Side-chain swaps in a minibinder against a bacterial metal-dependent phosphohydrolase

Target phosphohydrolase: MDDLIEDLLAHPKVLETRSHLHHGIAKYEHLMRVTRYSYRIARLLKADVRVCTRAALLHDIDSRYGTLENHGAVAARWAEEQGEDFAVCQAIIGHMYPIGPAPMTREGWILSLADKAASLADLTAYVRGLVNGRSQQTKRELQASDPFYRPRRKPKRREQLRKMLDLDV

Starting binder, 65 residues: GPHSFEEGSEESGYSVPEVLMLLAAYSERLDDVVEELVEDHPEASVEEIMVLAAQRAVEAYRARQ

Co-folded model of the target and the binder:
């Protein structure tokens, strides 16, 4: 597996995902799980293992610049700019089906399945870490390190305290 | 493990499109949902939390249709 993606693992765009928040975990951890699952499924089904493995690692690059429906196209465009084979780019485009376009290739269907299975495994691991406090700690660290993190909503108690401090003039 | 697979499958009464939509939407909202579920059900097992989370995701998906 590693021999198929060694060049990509050293790429700055892949390395930066170690600091990006992705639903309570590092995006890099999500990408690596999808990569392992795509590799294994591609071998089992005798599909193009190189295409599945490389597409999996790259499938969510720059997803913050896309929507839920189109971020496959964002990642595929970046991959094309890096000189990836057309088959790799094509596999990435449909990975969010049914929310986005359907996969056009067997390798695209494998990636779509692997991404969903990996996301379920990620969520299961996140829940386990909530019980012991580990997930909360990791999420706070990633919230501090991710330059694109924006809190969705301030706690109401904090807003009340800030208002009270303004009134204590 | 067996619970990480087939959650939301025919055994749980979900259709194939619902399972695909649930899995596709996991990364957007389910971390907030499971945080709430763990707080509200402090003695629930991981498996129970995952079932509750899947039920909420399917309900939210159906409400959007």
């Amino acid at each position: 597996m590693d021999d198929l993606i060694e060049d990509l693992l050293a790429h700055p765009k892949v390395l930066e995902t170690r600091s990006h928040l992705h639903h309570g975990i590092a995006k890099y951890e999500h990408l690596m799980r999808v990569t392992r699952y795509s590799y294994r499924i591609a071998r089992l089904l005798k599909a193009d293992v190189r295409v599945c493995t490389r597409a999996a690692l790259l499938h969510d690059i720059d997803s913050r610049y896309g929507t839920l429906e189109n971020h496959g196209a964002v990642a595929a465009r970046w991959a094309e700019e890096q000189g990836e084979d057309f088959a790799v780019c094509q596999a990435i485009i449909g990975h969010m089906y049914p929310i986005g376009p359907a996969p056009m290739t067997r390798e695209g269907w494998i990636l779509s399945l692997a991404d969903k299975a990996a996301s379920l495994a990620d969520l299961t691991a996140y829940v386990r870490g909530l019980v012991n406090g580990r997930s909360q700690q990791t999420k706070r660290e990633l919230q501090a390190s991710d330059p694109f993190y924006r809190p969705r909503r301030k706690p109401k108690r904090r807003e009340q305290l800030r208002k009270m401090l303004d009134l204590d003039v | 493990g067996p619970h990480s697979f087939e959650e939301g499958s025919e055994e749980s009464g979900y259709s194939v499109p619902e399972v695909l939509m649930l899995l596709a939407a996991y990364s957007e909202r389910l971390d907030d949902v499971v945080e709430e579920l763990v707080e509200d059900h402090p003695e629930a097992s991981v498996e129970e939390i995952m079932v509750l989370a899947a039920q909420r995701a399917v309900e939210a998906y159906r409400a959007r249709q």

The starting binder rests on a target helix bearing Lys116, Leu120, Leu123, Tyr126, Val127 and Leu130, and reaches loops at His23 and Ile99. All structures and outcomes here come from computation, not experiment. Each variant is built on the incumbent, the best design so far, and compared with it.

Val34, in the binder's third helix, touches target Leu123, Tyr126 and Val127. What does V34T do?

Prediction: The swap is tolerated, and the incumbent stays. The binder shifts, and both Thr34's packing and Glu35's hydrogen bond at target Tyr126 are absent, apparently at little cost.

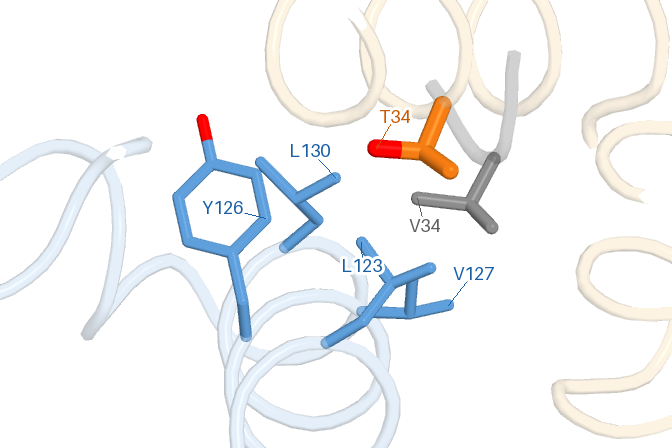
V34T beside target Leu123, Tyr126 and Val127, with the old side chain gray, the new orange and target residues blue. These views use one predicted model apiece and draw its polar contacts as dashes; a bond that most other predictions lack is treated as absent in the text.

Binder loop residues His3 and Arg29 make no lasting contact, while Val34 meets the target helix. How does H3Y+R29V+V34A fare?

Prediction: Binding is predicted to be about unchanged, so nothing is kept. The smaller Ala34 only grazes target Leu123, Val127 and Leu130, and neither loop swap finds a partner.

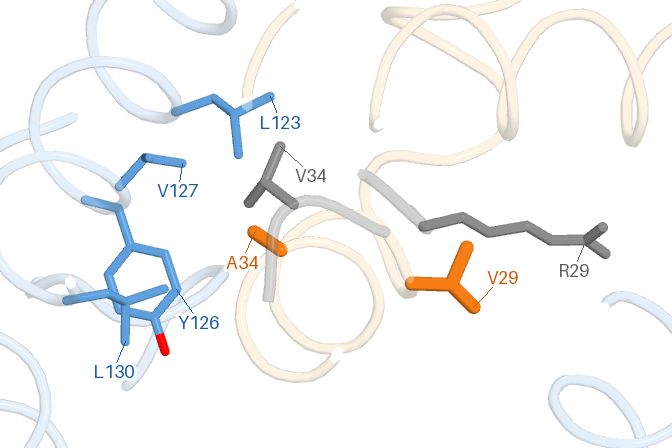
V34A and R29V, with target Leu123, Tyr126, Val127 and Leu130.

Binder loop residue Glu28 touches target His23 and forms a backbone hydrogen bond with it. In the third helix, Val34 meets the target and Asp40 is free. What about E28P+V34A+D40E?

Prediction: This variant is predicted to bind more tightly and becomes the incumbent. The repositioned binder has a backbone hydrogen bond between Pro28 and target Arg152, while Ala34 makes glancing contact and Glu40 none. No single swap can be credited.

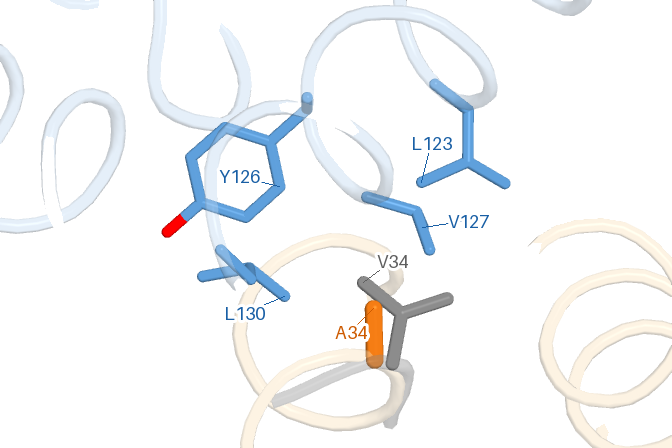
V34A beside target Leu123, Tyr126, Val127 and Leu130.

Glu35, in the binder's third helix, hydrogen-bonds to target Tyr126, touches Leu130 and pairs with Lys139. What follows from E35Y?

Prediction: The swap is tolerated but not adopted. Tyr35 retains only the Leu130 contact, suggesting that the glutamate's polar interactions are dispensable at this stage.

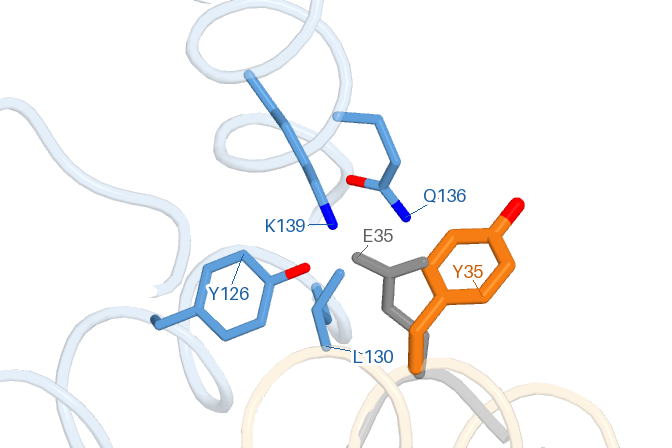
E35Y with target Tyr126, Leu130, Gln136 and Lys139.

E35R+I49Y replaces that same glutamate and the binder's fourth-helix Ile49, which rests on target Val127. What happens?

Prediction: The pair is predicted to be severely damaging and is dropped. No reliable binding arrangement emerges. Arginine might repel target Lys139, or tyrosine might crowd Val127, but their effects cannot be separated.

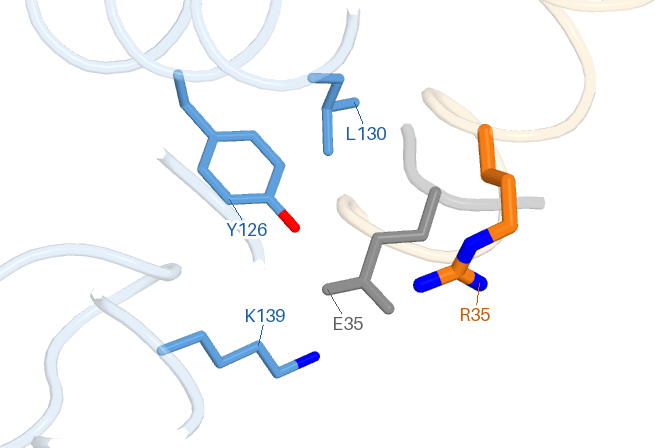
E35R with target Tyr126, Leu130 and Lys139.

The binder's second-helix Leu20 touches target Pro98 and Lys116 in the starting design, but has no regular partner in the incumbent. Does L20Q matter?

Prediction: It is predicted to impair binding, so leucine stays. Gln20 also lacks a partner, while a shift brings binder Met50 onto target Leu120. These contacts do not explain the loss.

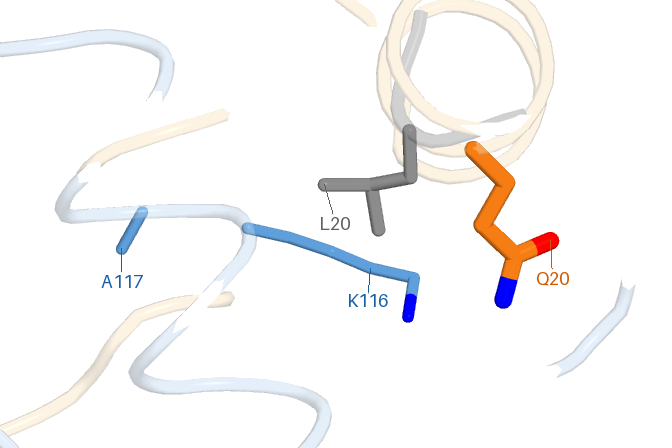
L20Q with target Lys116 and Ala117.

Binder Arg29 just brushes target Arg152, and Val33, early in the third helix, makes no lasting contact. What does R29V+V33P do?

Prediction: Binding is predicted to improve greatly, and both swaps carry forward. Val29 meets target Leu68. As the binder resettles, its Pro28 reaches target Leu68 and Met96 and its Ala25 reaches Ile99, while its Asp31 and Asp32 lose their salt bridges to target Lys139. Since R29V brings no gain in the earlier combination, Pro33, though untouched by the target, may help position the loop.

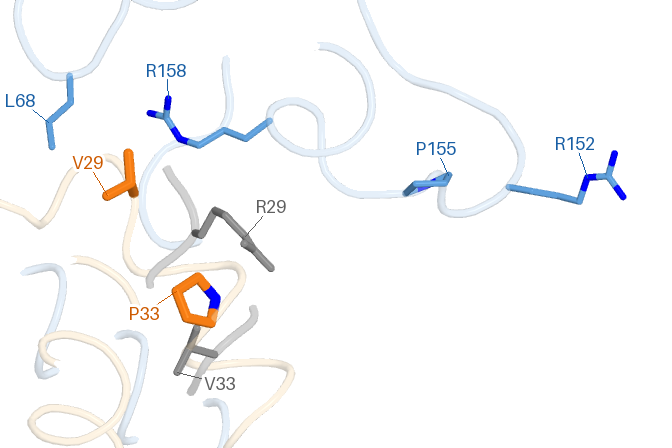
R29V and V33P with target Leu68, Arg152, Pro155 and Arg158.

The binder's second-helix Leu23 lies against target Leu120 and Leu123, its Glu35 engages Tyr126 and Leu130, and its fourth-helix Ala60 is free. How does L23N+E35F+A60F compare?

Prediction: It is predicted to bind far more weakly and is discarded, with no dependable placement on the target. Putting polar asparagine against leucines is a plausible cause, though that swap is not tested alone.

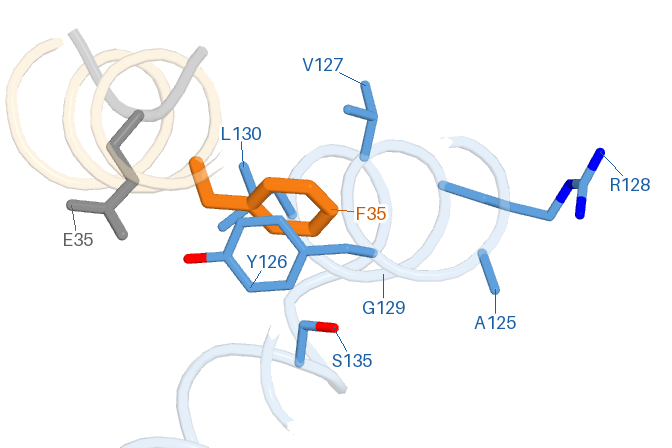
E35F, overlaid on the incumbent's pose, near target Tyr126, Val127 and Leu130.

Pro28 in the binder's loop now sits against target Leu68 and Met96. What comes of P28R?

Prediction: The swap is predicted to be advantageous and joins the incumbent. Arg28 forms a salt bridge with target Asp60, a hydrogen bond with His71 and a backbone hydrogen bond with His23, while touching Leu68. Binder Tyr26 and Val29 also gain target Met164, and binder Ser27 gains Leu123. A long, positive side chain probably suits this acidic spot.

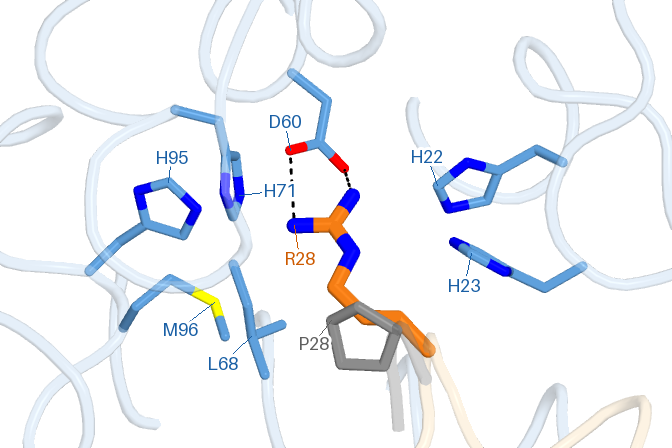
P28R among target His23, Asp60, Leu68 and His71.

With binder Arg28 engaging target His23, Asp60, Leu68 and His71, what does R28Y do?

Prediction: Much weaker binding is predicted, and arginine stays. Tyr28 touches target His22, His23, Leu68 and Met96 and hydrogen-bonds to Asp60, while the binder's second helix rearranges its contacts. A neutral ring apparently cannot replace the charge pair.

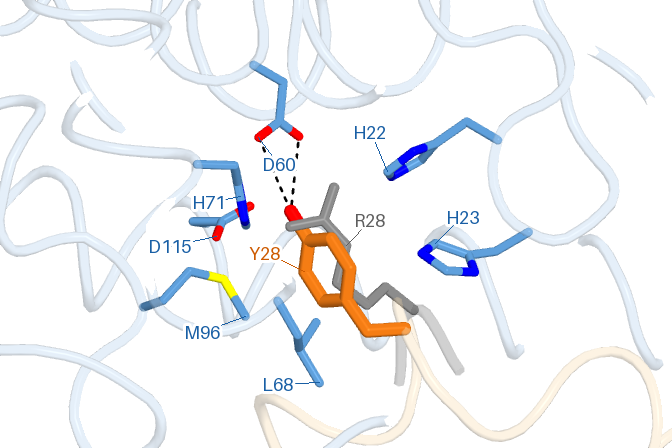
R28Y among target His22, His23, Asp60, Leu68 and Met96.

The binder's second-helix Tyr26 touches target Leu68, Ile99 and Met164. Its Arg28 pairs with target Asp60, and its third-helix Glu39 with Lys154. What about Y26W+R28L+E39D?

Prediction: The combination is predicted to impair binding sharply and is set aside. No convincing complex forms. Losing the charge at position 28 may contribute, as may the bulkier ring or shorter acid.

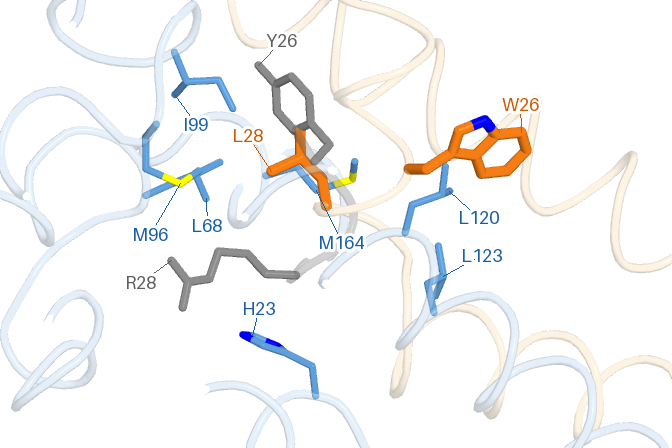
R28L and Y26W, overlaid on the incumbent's pose, near target His23, Leu68, Ile99 and Met164.

The binder's second-helix Leu22 skims target Pro98, and its third-helix Leu30 touches Leu123 and Met164. How does L22I+L30Y fare?

Prediction: This variant is predicted to bind more weakly, leaving the incumbent in place. Neither new residue holds a contact, and binder Pro33 loses one with target Gln160. The loss of Leu30's hydrophobic packing is a possible cause.

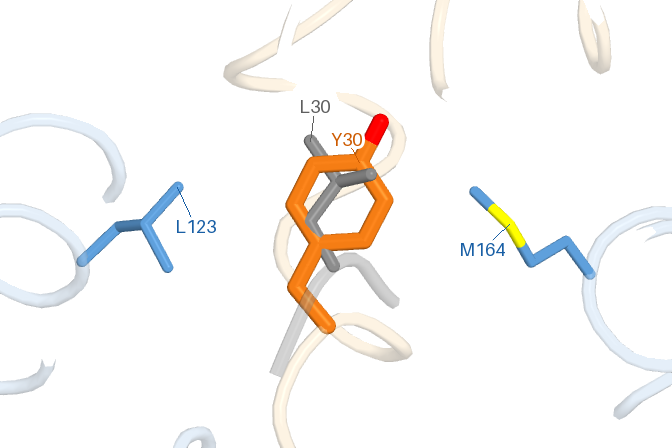
L30Y with target Leu123 and Met164.

Binder Ala34 lightly brushes target Val127 and Leu130. What happens when A34V restores the starting residue?

Prediction: The swap is predicted to improve binding and is kept. Val34 nestles against target Leu123, Tyr126 and Val127, and binder Glu35 gains packing on Tyr126. Valine probably fills this hydrophobic patch better, although the earlier tolerance of threonine and alanine suggests that the benefit depends on context.

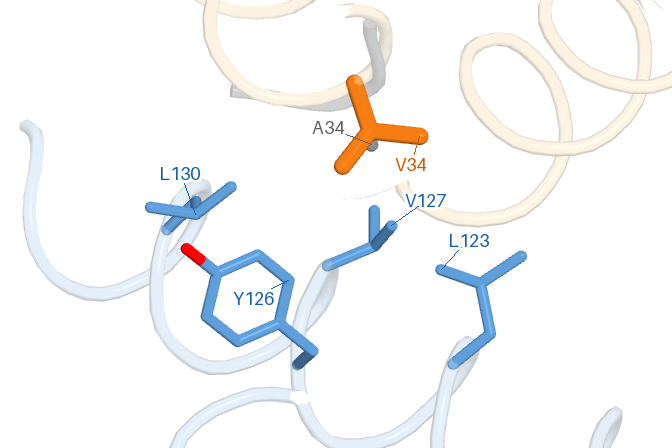
A34V beside target Leu123, Tyr126, Val127 and Leu130.

Binder Arg28 now pairs with target Asp60, hydrogen-bonds to His71 and touches Leu68. What does R28K change?

Prediction: Binding is predicted to hold about level, and the incumbent remains. Lys28 preserves the salt bridge and hydrogen bond, trading target Leu68 for His22. This supports positive charge as the important feature.

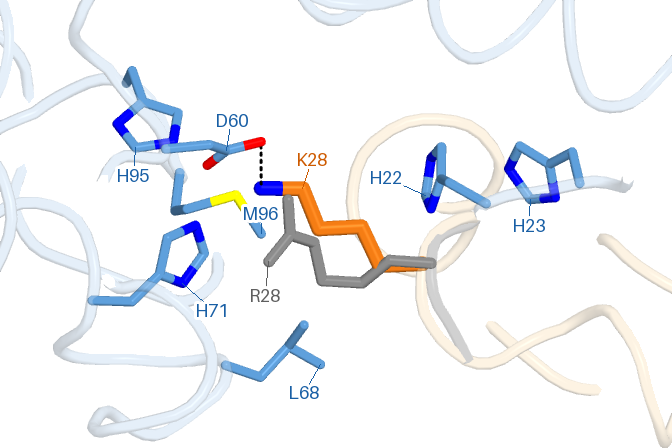
R28K among target His22, Asp60, Leu68 and His71.

Binder Leu23 contacts target Leu120 and Leu123, while binder Glu35 contacts Tyr126 and Leu130. What is the effect of L23Y+E35D?

Prediction: The pair is predicted to be highly damaging and is rejected. Both positions keep their partners, and Asp35 even pairs with target Lys139. However, the binder moves, and its Tyr26, Val29 and Leu30 all leave target Met164. The cost may therefore lie away from the swaps themselves.

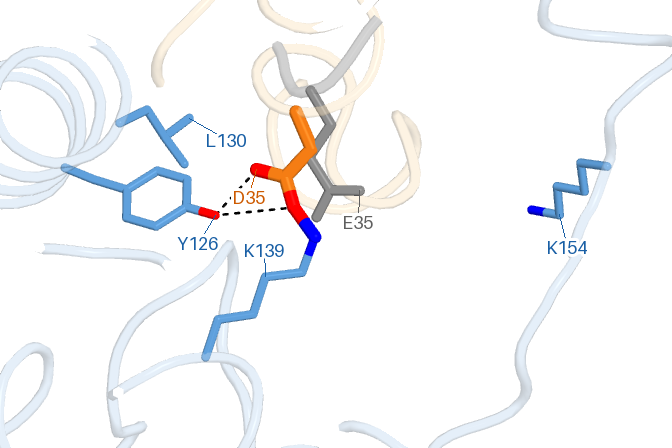
E35D with target Tyr126, Leu130, Lys139 and Lys154.

Ser27 ends the binder's second helix and touches target Leu123. How does S27A do?

Prediction: It is tolerated, without displacing the incumbent. Ala27 touches target Ser119 as well as Leu123, so the serine hydroxyl seems unnecessary.

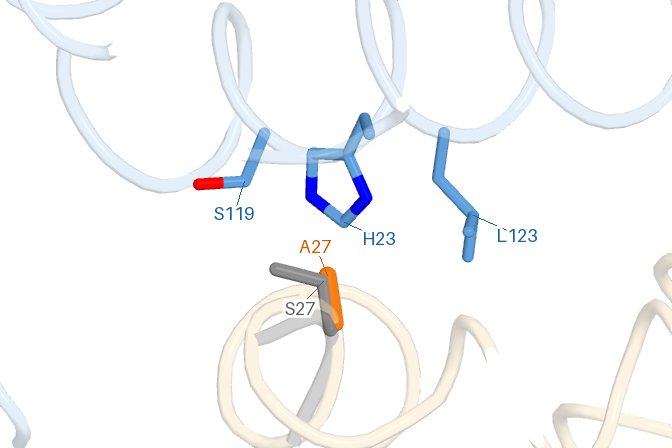
S27A beside target His23, Ser119 and Leu123.

Binder Arg28 pairs with target Asp60, and binder Glu40 now pairs with Arg157. What results from R28K+E40Q?

Prediction: Little change in binding is predicted, and neither swap is kept. Lys28 again holds target Asp60 and His71, while Gln40 loses Arg157, a salt bridge that appears to add little.

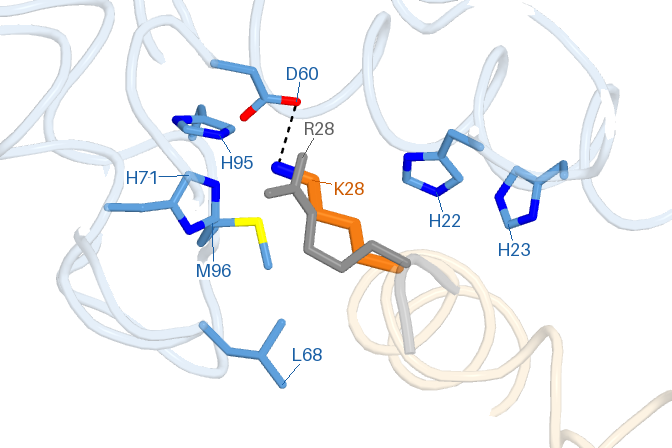
R28K with target His22, Asp60, Leu68 and His71.

The best design overall carries E28R+R29V+V33P+D40E and is predicted to bind far more tightly than the start.

Final binder: GPHSFEEGSEESGYSVPEVLMLLAAYSRVLDDPVEELVEEHPEASVEEIMVLAAQRAVEAYRARQ

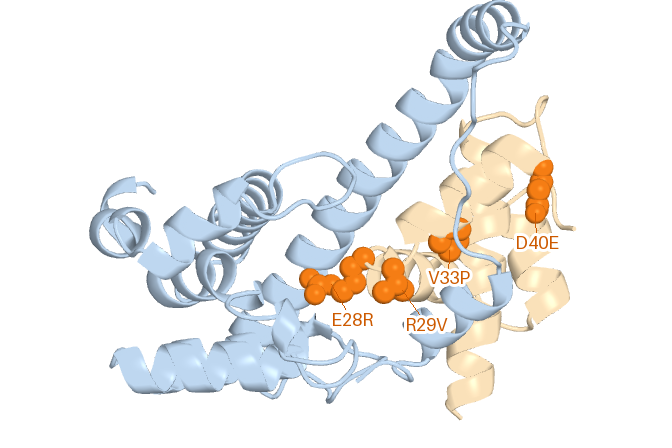
The final complex, with the target pale blue, the binder pale orange and side chains that differ from the start as orange spheres.

The predictions favor a long, positive side chain at binder position 28, either arginine or lysine, reaching target Asp60 and His71. Beside it they favor Val29, against target Leu68 and Met164, together with Pro33. They also favor aliphatic packing: binder Leu23 on target Leu120 and Leu123, binder Leu30 on Met164, and binder Val34 on Leu123, Tyr126 and Val127. Serine or alanine suits binder position 27, and the salt bridges to target Lys139 and from binder Glu40 look optional.

The predictions disfavor tyrosine at binder position 28 and, for unclear reasons, glutamine at 20. Asparagine or tyrosine at 23 and tyrosine at 30 or 49 also look best avoided, though that evidence comes only from combined swaps.